# Recognition of TsaC by a helical minibinder

TsaC, here from Bacillaceae, is an enzyme involved in tRNA modification, and the target sequence may represent a single domain of it. Its site for the binder combines helices and loops, with hydrophobic patches lying among charged residues.

Target sequence: MKYRHYAPNAPFYLVDGTREQIQQLVNERRNEGLKVGVMTTKENQEFYDADFVIACGERARLESVAEALYGTLRAFNQEDLDIIFGEVYPEQGVGQAIMNRLSKASGLQIIEK

Starting minibinder, 81 residues: MSEEERVIRALARIGRERIRRGEEKRLYRLFKRLEDAGIPVSELLGYYLDLMVYSDQEGDRELYEQVKRDMVRFLRDHERR

Modelled complex:
Amino acid sequence: MKYRHYAPNAPFYLVDGTREQIQQLVNERRNEGLKVGVMTTKENQEFYDADFVIACGERARLESVAEALYGTLRAFNQEDLDIIFGEVYPEQGVGQAIMNRLSKASGLQIIEK
Amino acid sequence: MSEEERVIRALARIGRERIRRGEEKRLYRLFKRLEDAGIPVSELLGYYLDLMVYSDQEGDRELYEQVKRDMVRFLRDHERR
């Protein structure tokens, strides 16, 4: 068992795109019969229509995202999901640390739109 | 064992040892000294997060809670900048 294992059990992809583009990916996967999770923030939580949507802190306060990061990634393991999409964050200050860990959690699986 | 695993295990030993000695602000002061020496915030936050994962997987609740408190304090200091 590795101490650096942040990855959820289901495949986790970061999406460098708008929330509308993320929702389109969600729709496409659900149309294929998959259960889809979304890792977002409180500001965008109500926008998404997916099988499981969880807010990882507040985008306006990136320190809150960092605080919740590990627990949020673990929360996906309690759900029966086939794929998970996550939002990206500015790579400045605390956001850089968040992105370094999310990139590890995704296994460098980043979708650019 | 990777070099990254060796670093985390060493930091965990330091944390446990300082807890046993009753030293306040154990890892926080070490990490502040590392920051002062030029280690990037992203790397230090990564060590905190890795230590949380490690201590959780080891079932070491005391270390986990101490690391979490130190990380929150560290993050609050950077909000004030």
């Amino acid at each position: 068992m590795k101490y650096r294992h942040y990855a959820p059990n289901a495949p986790f992809y970061l999406v460098d795109g708008t929330r509308e583009q993320i929702q389109q990916l969600v729709n496409e996967r659900r149309n294929e019969g998959l259960k889809v999770g979304v890792m977002t923030t409180k500001e965008n939580q109500e926008f998404y229509d997916a099988d499981f949507v969880i807010a990882c802190g507040e985008r306006a306060r990136l320190e809150s995202v960092a605080e919740a990061l590990y627990g949020t990634l673990r929360a996906f393991n309690q759900e029966d999901l086939d794929i998970i999409f996550g939002e990206v964050y500015p790579e400045q200050g605390v956001g850089q640390a968040i992105m370094n860990r999310l990139s590890k959690a995704s296994g460098l699986q980043i979708i650019e739109k | 064992m990777s070099e990254e695993e060796r670093v985390i295990r060493a930091l965990a030993r330091i944390g446990r040892e300082r807890i046993r000695r009753g030293e306040e602000k154990r890892l926080y002061r070490l990490f502040k000294r590392l920051e002062d020496a030029g280690i990037p915030v992203s790397e230090l936050l990564g060590y905190y997060l890795d230590l949380m994962v490690y201590s959780d997987q080891e079932g070491d609740r005391e270390l986990y809670e101490q690391v979490k408190r130190d990380m929150v304090r560290f993050l609050r200091d950077h909000e004030r900048r």

All structures and binding effects described here are computed predictions, not measurements.

Initially, binder helix 3 lies against target Y3, Y6, Y70 and A97 and forms salt bridges with target R74 and R101. Binder helix 4 meets target E63, E67 and V94. Each design is made from the best one so far, called the template.

## L75K

The short version for L75K: binding is predicted to be far worse. Binder L75, on helix 4, rests against target E63 and V94, whereas the lysine variant has no reliable pose. Although E63 offers an opposite charge, partly burying a lysine may cost more than pairing repays. Leucine stays.

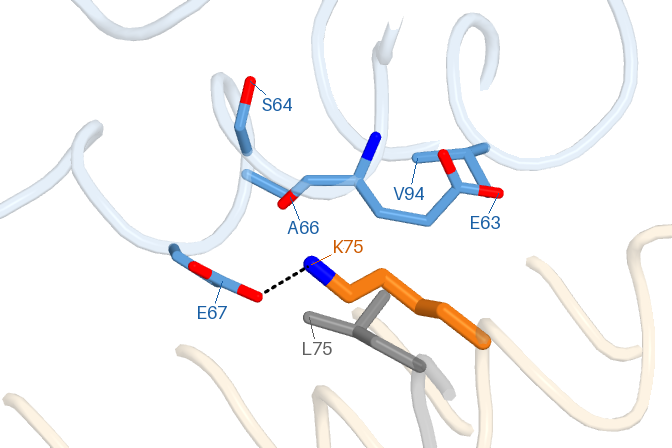
L75K near target E63 and V94, with the old side chain gray, the new one orange and target residues blue. Throughout, dashed lines are the polar contacts of just the one model drawn; some don't hold up in repeat predictions, and the text doesn't count them.

## V41F

Predicted binding after V41F improves. Binder V41, on helix 3, makes no consistent contact, but phenylalanine reaches target V94, which binder L75 relinquishes. The larger side chain probably covers this hydrophobic spot better. This design becomes the template.

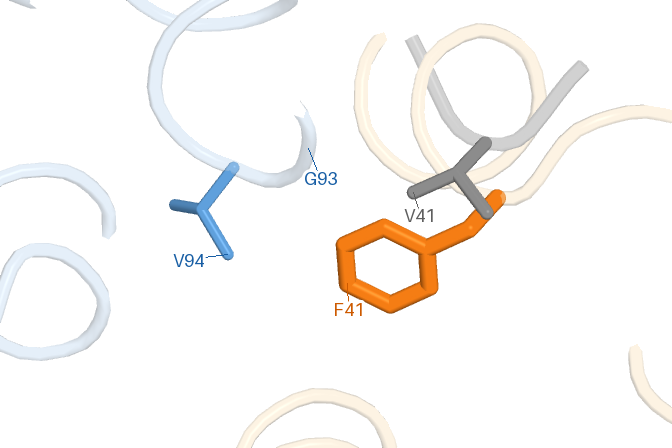
V41F beside target G93 and V94.

## E79N

The E79N variant is expected to bind far less tightly than the template. Binder E79, on helix 4, forms a salt bridge with target R61 while lying near the like-charged target E63. Asparagine still touches E63 but loses the bridge. That pairing apparently outweighs the repulsions relieved, including one between binder R76 and target R61. Glutamate is retained.

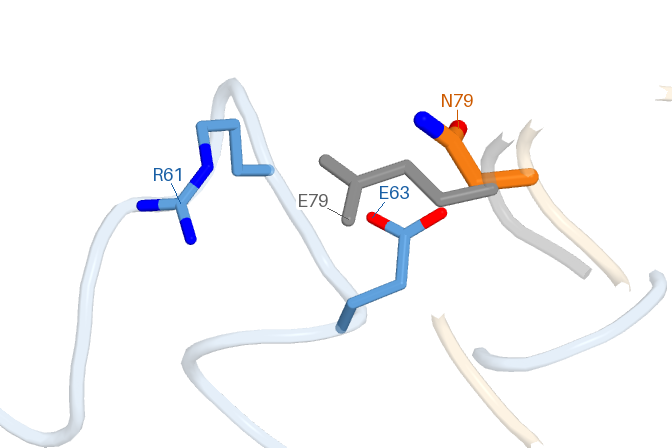
E79N with target R61 and E63.

## Y54P

For Y54P, the prediction is much worse binding. Binder Y54 has no stable target contact in this template, yet the variant cannot be placed with confidence. Proline lacks a backbone amide hydrogen and plausibly distorts helix 3, which carries much of the interface. The mutation is dropped.

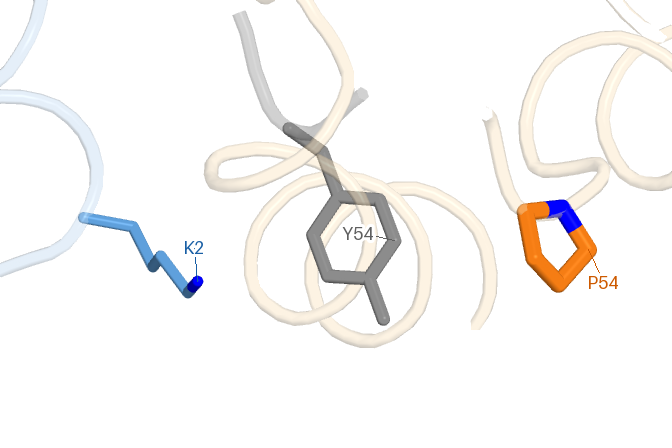
Y54P laid onto the template's pose, near target K2.

## L49F, M52E and M71K

Computed binding after L49F, M52E and M71K is improved. On helix 3, binder F49 keeps leucine's contact with target R101 and adds A66, L69 and A97, while binder E52 settles against target Y70, which methionine only grazes. On helix 4, binder K71 turns a marginal contact into hydrogen bonds with the backbone of target A66 and E67.

Hydrogen bonds from binder positions 49 and 50 to target Y6 disappear, as does the contact of binder L45 with target V94. Broader packing and the new polar bonds may compensate, but no single mutation can be credited. All three enter the template.

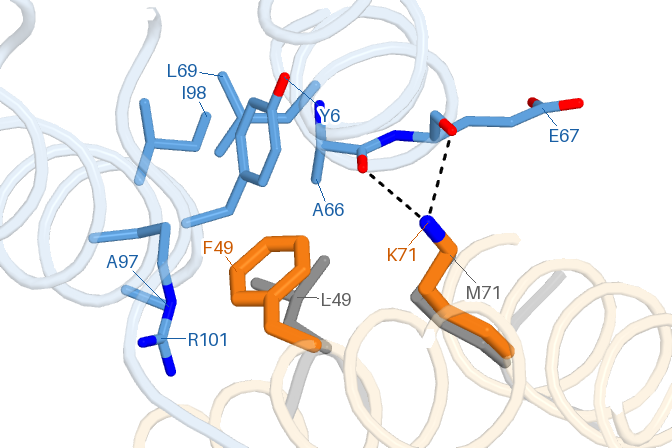
L49F and M71K among target A66, E67, L69, A97 and R101.

## E5D

The E5D variant is predicted to bind about as well as the template. Binder E5, on helix 1, touches target M1 and Y3; the shorter aspartate reaches only M1. Binder F49 and D50 meanwhile gain contacts with target Y6, perhaps offsetting the loss. The template is unchanged.

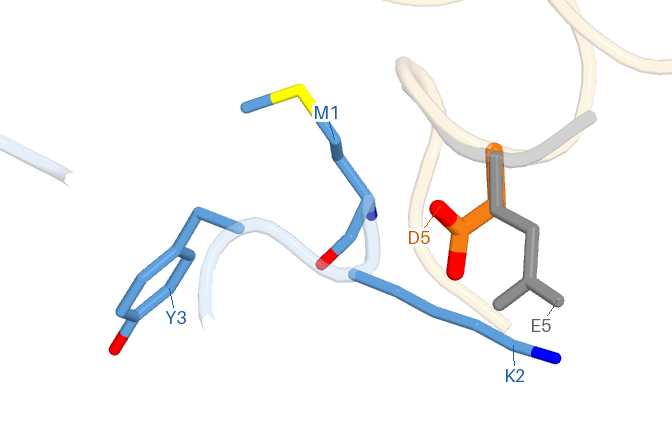
E5D beside target M1, K2 and Y3.

## F41L, E52L and Q57N

In brief, F41L, E52L and Q57N together give far worse predicted binding. In the template's helix 3, F41 covers target V94, E52 leans on target Y70, and Q57 brushes target K2, Y3 and Y6. The variant has no dependable pose, so contacts cannot identify the cause. None of these mutations is kept.

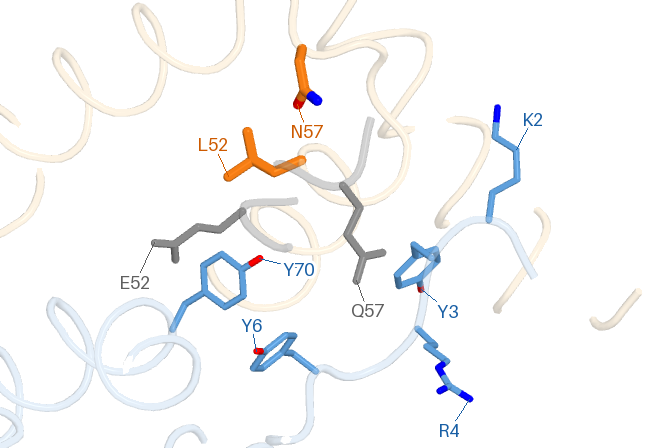
Q57N and E52L laid onto the template's pose, near target Y3, Y6 and Y70.

## F49Y and K71Y

Modelled binding after F49Y and K71Y falls sharply, and no convincing pose emerges. One mutation adds a hydroxyl where binder F49 meets nonpolar target A66, L69 and A97. The other removes the amine that bonds to the backbone of target A66 and E67. Either could be costly, and both are discarded.

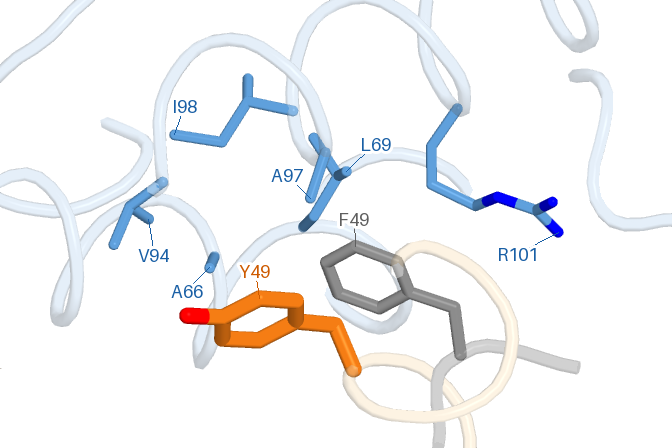
F49Y among target A66, L69, A97 and R101.

## D50E and V53S

The variant with D50E and V53S is expected to bind about as tightly as the template. On helix 3, binder E50 keeps aspartate's salt bridge to target R101, adds one to K104, and hydrogen-bonds to Y3 and H5. Binder S53 retains valine's contact with target Y70 but loses Y6. Gains and losses may cancel, or exposed polar bonds may add little in competition with water. The template stands.

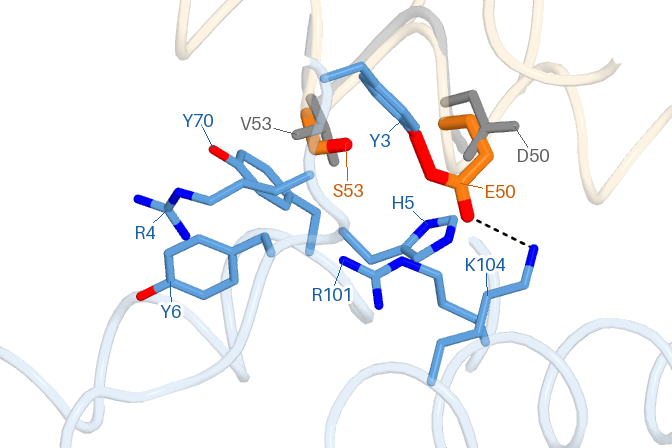
D50E and V53S with target Y3, H5, Y6, Y70, R101 and K104.

## L75Y

The prediction for L75Y is far weaker binding. Binder L75 now nestles against target E63, A66 and E67, and tyrosine leaves the binder's placement uncertain. Taken with L75K, this suggests a space suited to a nonpolar side chain of moderate size. Leucine again stays.

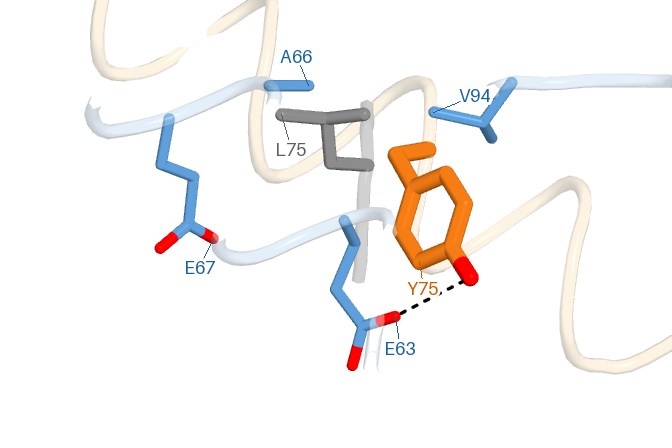
L75Y near target E63, A66, E67 and V94.

## R26S and V53E

Binding after R26S and V53E is predicted to improve. Binder position 26, on helix 2, has no lasting target contact as either residue. Binder V53 touches target Y6 and Y70; glutamate keeps Y70, hydrogen-bonds to the Y6 backbone, and takes over the salt bridge to target R101 from binder D50. Binder E4 and D50 gain hydrogen bonds to target H5, and binder L45 regains target V94.

The contacts point to E53, whose aliphatic stem and carboxylate suit this mixed surface, although its effect is not isolated. Both mutations join the template.

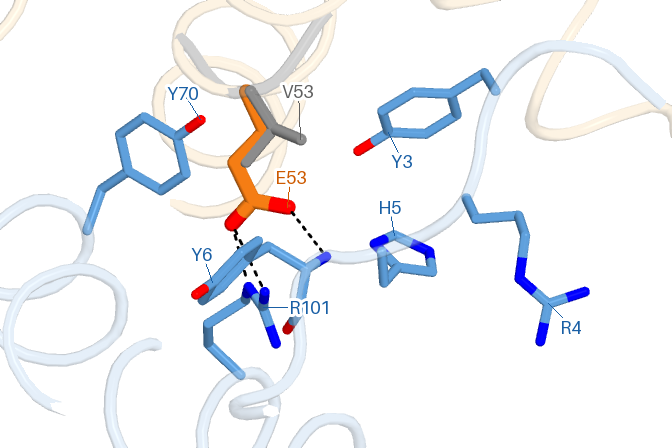
V53E with target H5, Y6, Y70 and R101.

## K68R

The K68R variant is computed to bind about as well as the template. Neither side chain at this position on binder helix 4 steadily engages the target, and the charge is conserved. Lysine remains.

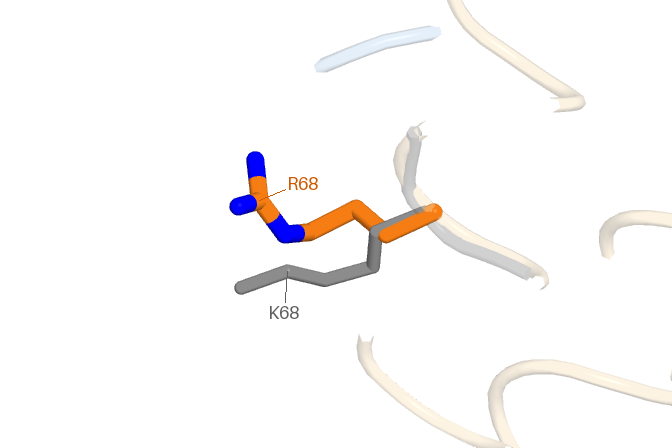
K68R, with no target residue close enough to be drawn.

## E5D and Q57F

In short, E5D with Q57F is predicted to weaken binding. Binder D5 only skims target Y3, on which E5 rests. Binder F57 touches target K2 and Y3 but cannot make glutamine's hydrogen bond to the target R4 backbone. Binder D50 also loses its hydrogen bond to target Y3, and binder E53 its packing against target R101. Because E5D alone is about neutral in an earlier template, Q57F seems the likelier cause. Neither is carried forward.

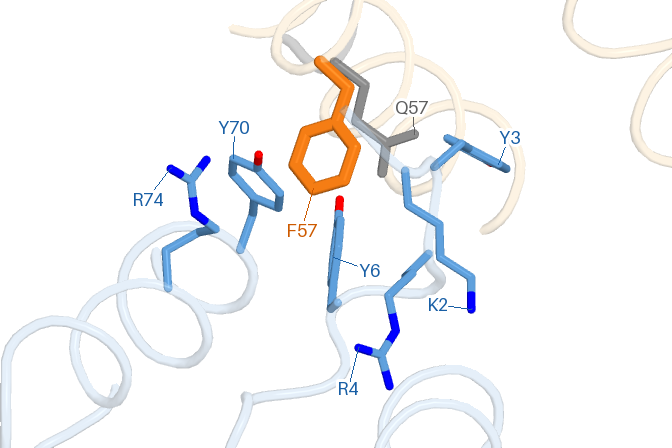
Q57F beside target K2, Y3 and R4.

## L30V, D56E and K71F

Predicted binding after L30V, D56E and K71F is greatly reduced. Binder position 30, on helix 2, stays out of steady contact, and binder E56 preserves aspartate's interactions with target Y70 and R74. Binder F71 touches target A66 but forfeits lysine's hydrogen bonds to the target backbone.

Elsewhere, binder E4 and D50 release target H5 and E4 loses its salt bridge to target K104, though D50 regains target R101. The lost polar bonds may explain the decline, but the mutations' effects cannot be separated. The template is retained.

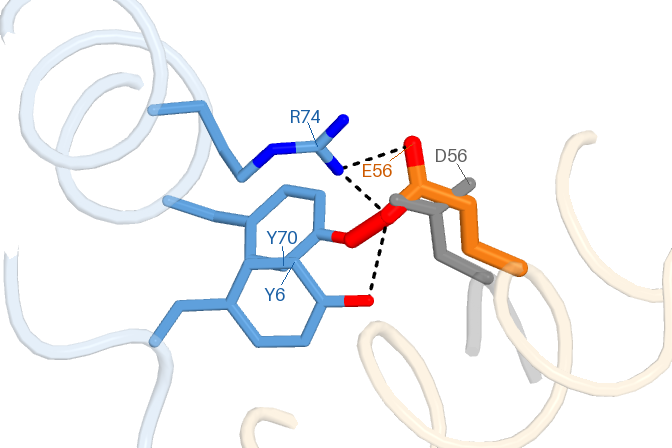
D56E with target Y6, Y70 and R74.

## D56V

The D56V variant is expected to bind less tightly than the template. Valine, on binder helix 3, still lies against target Y70, but lacks aspartate's hydrogen bond to that residue and its salt bridge to target R74. New hydrogen bonds from binder E53 to target Y3 and H5 apparently do not make up the difference. Aspartate stays.

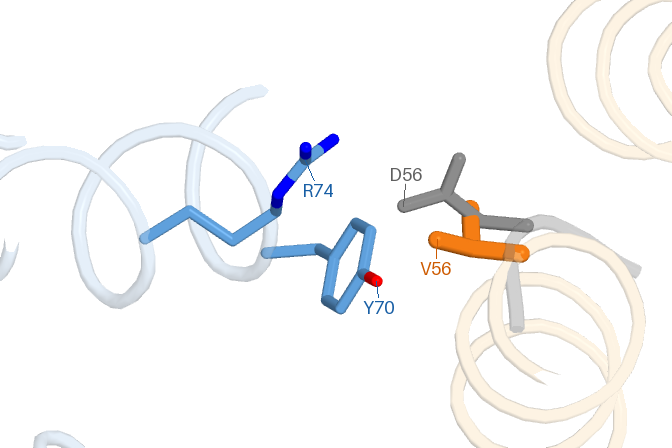
D56V beside target Y70 and R74.

## E52S

For E52S, the computed result is far worse binding. Binder E52 lies against target Y70, while the serine variant finds no trustworthy pose. Since earlier templates accommodate methionine here, lost length or helix propensity may matter more than lost charge. The mutation is set aside.

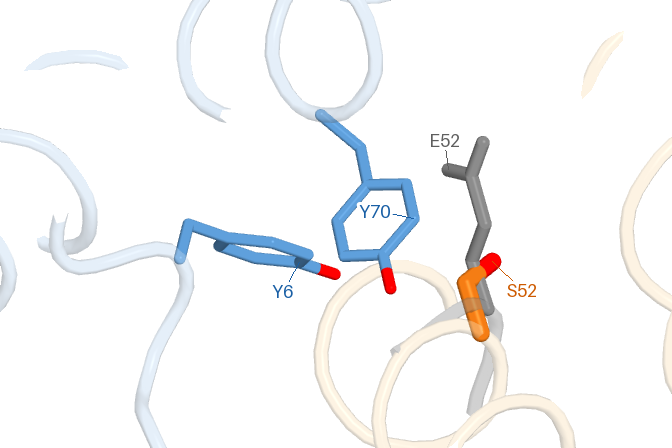
E52S near target Y6 and Y70.

## The final design and the target's preferences

The best design is the one produced by R26S and V53E, which also carries V41F, L49F, M52E and M71K. It is predicted to bind far better than the starting minibinder, with a confidently modelled interface.

Final sequence: MSEEERVIRALARIGRERIRRGEEKSLYRLFKRLEDAGIPFSELLGYYFDLEEYSDQEGDRELYEQVKRDKVRFLRDHERR

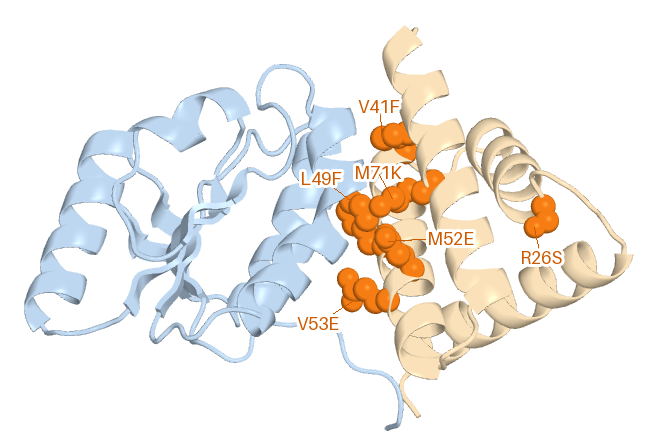
The final complex, with the target pale blue, the binder pale orange and side chains that differ from the start as orange spheres.

The predictions favor an interface carried by binder helices 3 and 4. Its hydrophobic part places phenylalanine at binder position 41 against target V94, phenylalanine at 49 against target A66, L69 and A97, and leucine at 75 beside target A66.

Around this patch, they favor acids facing the target's arginines: binder E53 with R101, D56 with R74, and E79 with R61. A long side chain at binder position 52 meets target Y70, while binder K71 and Q57 hydrogen-bond to the target backbone. Single mutations support the choices at 41, 52, 56, 75 and 79; those at 49, 53, 57 and 71 rest on combined changes.

The predictions disfavor proline within helix 3, lysine or tyrosine at 75, serine at 52, and neutral replacements for the acids at 56 and 79. Additional contacts alone do not ensure better predicted binding.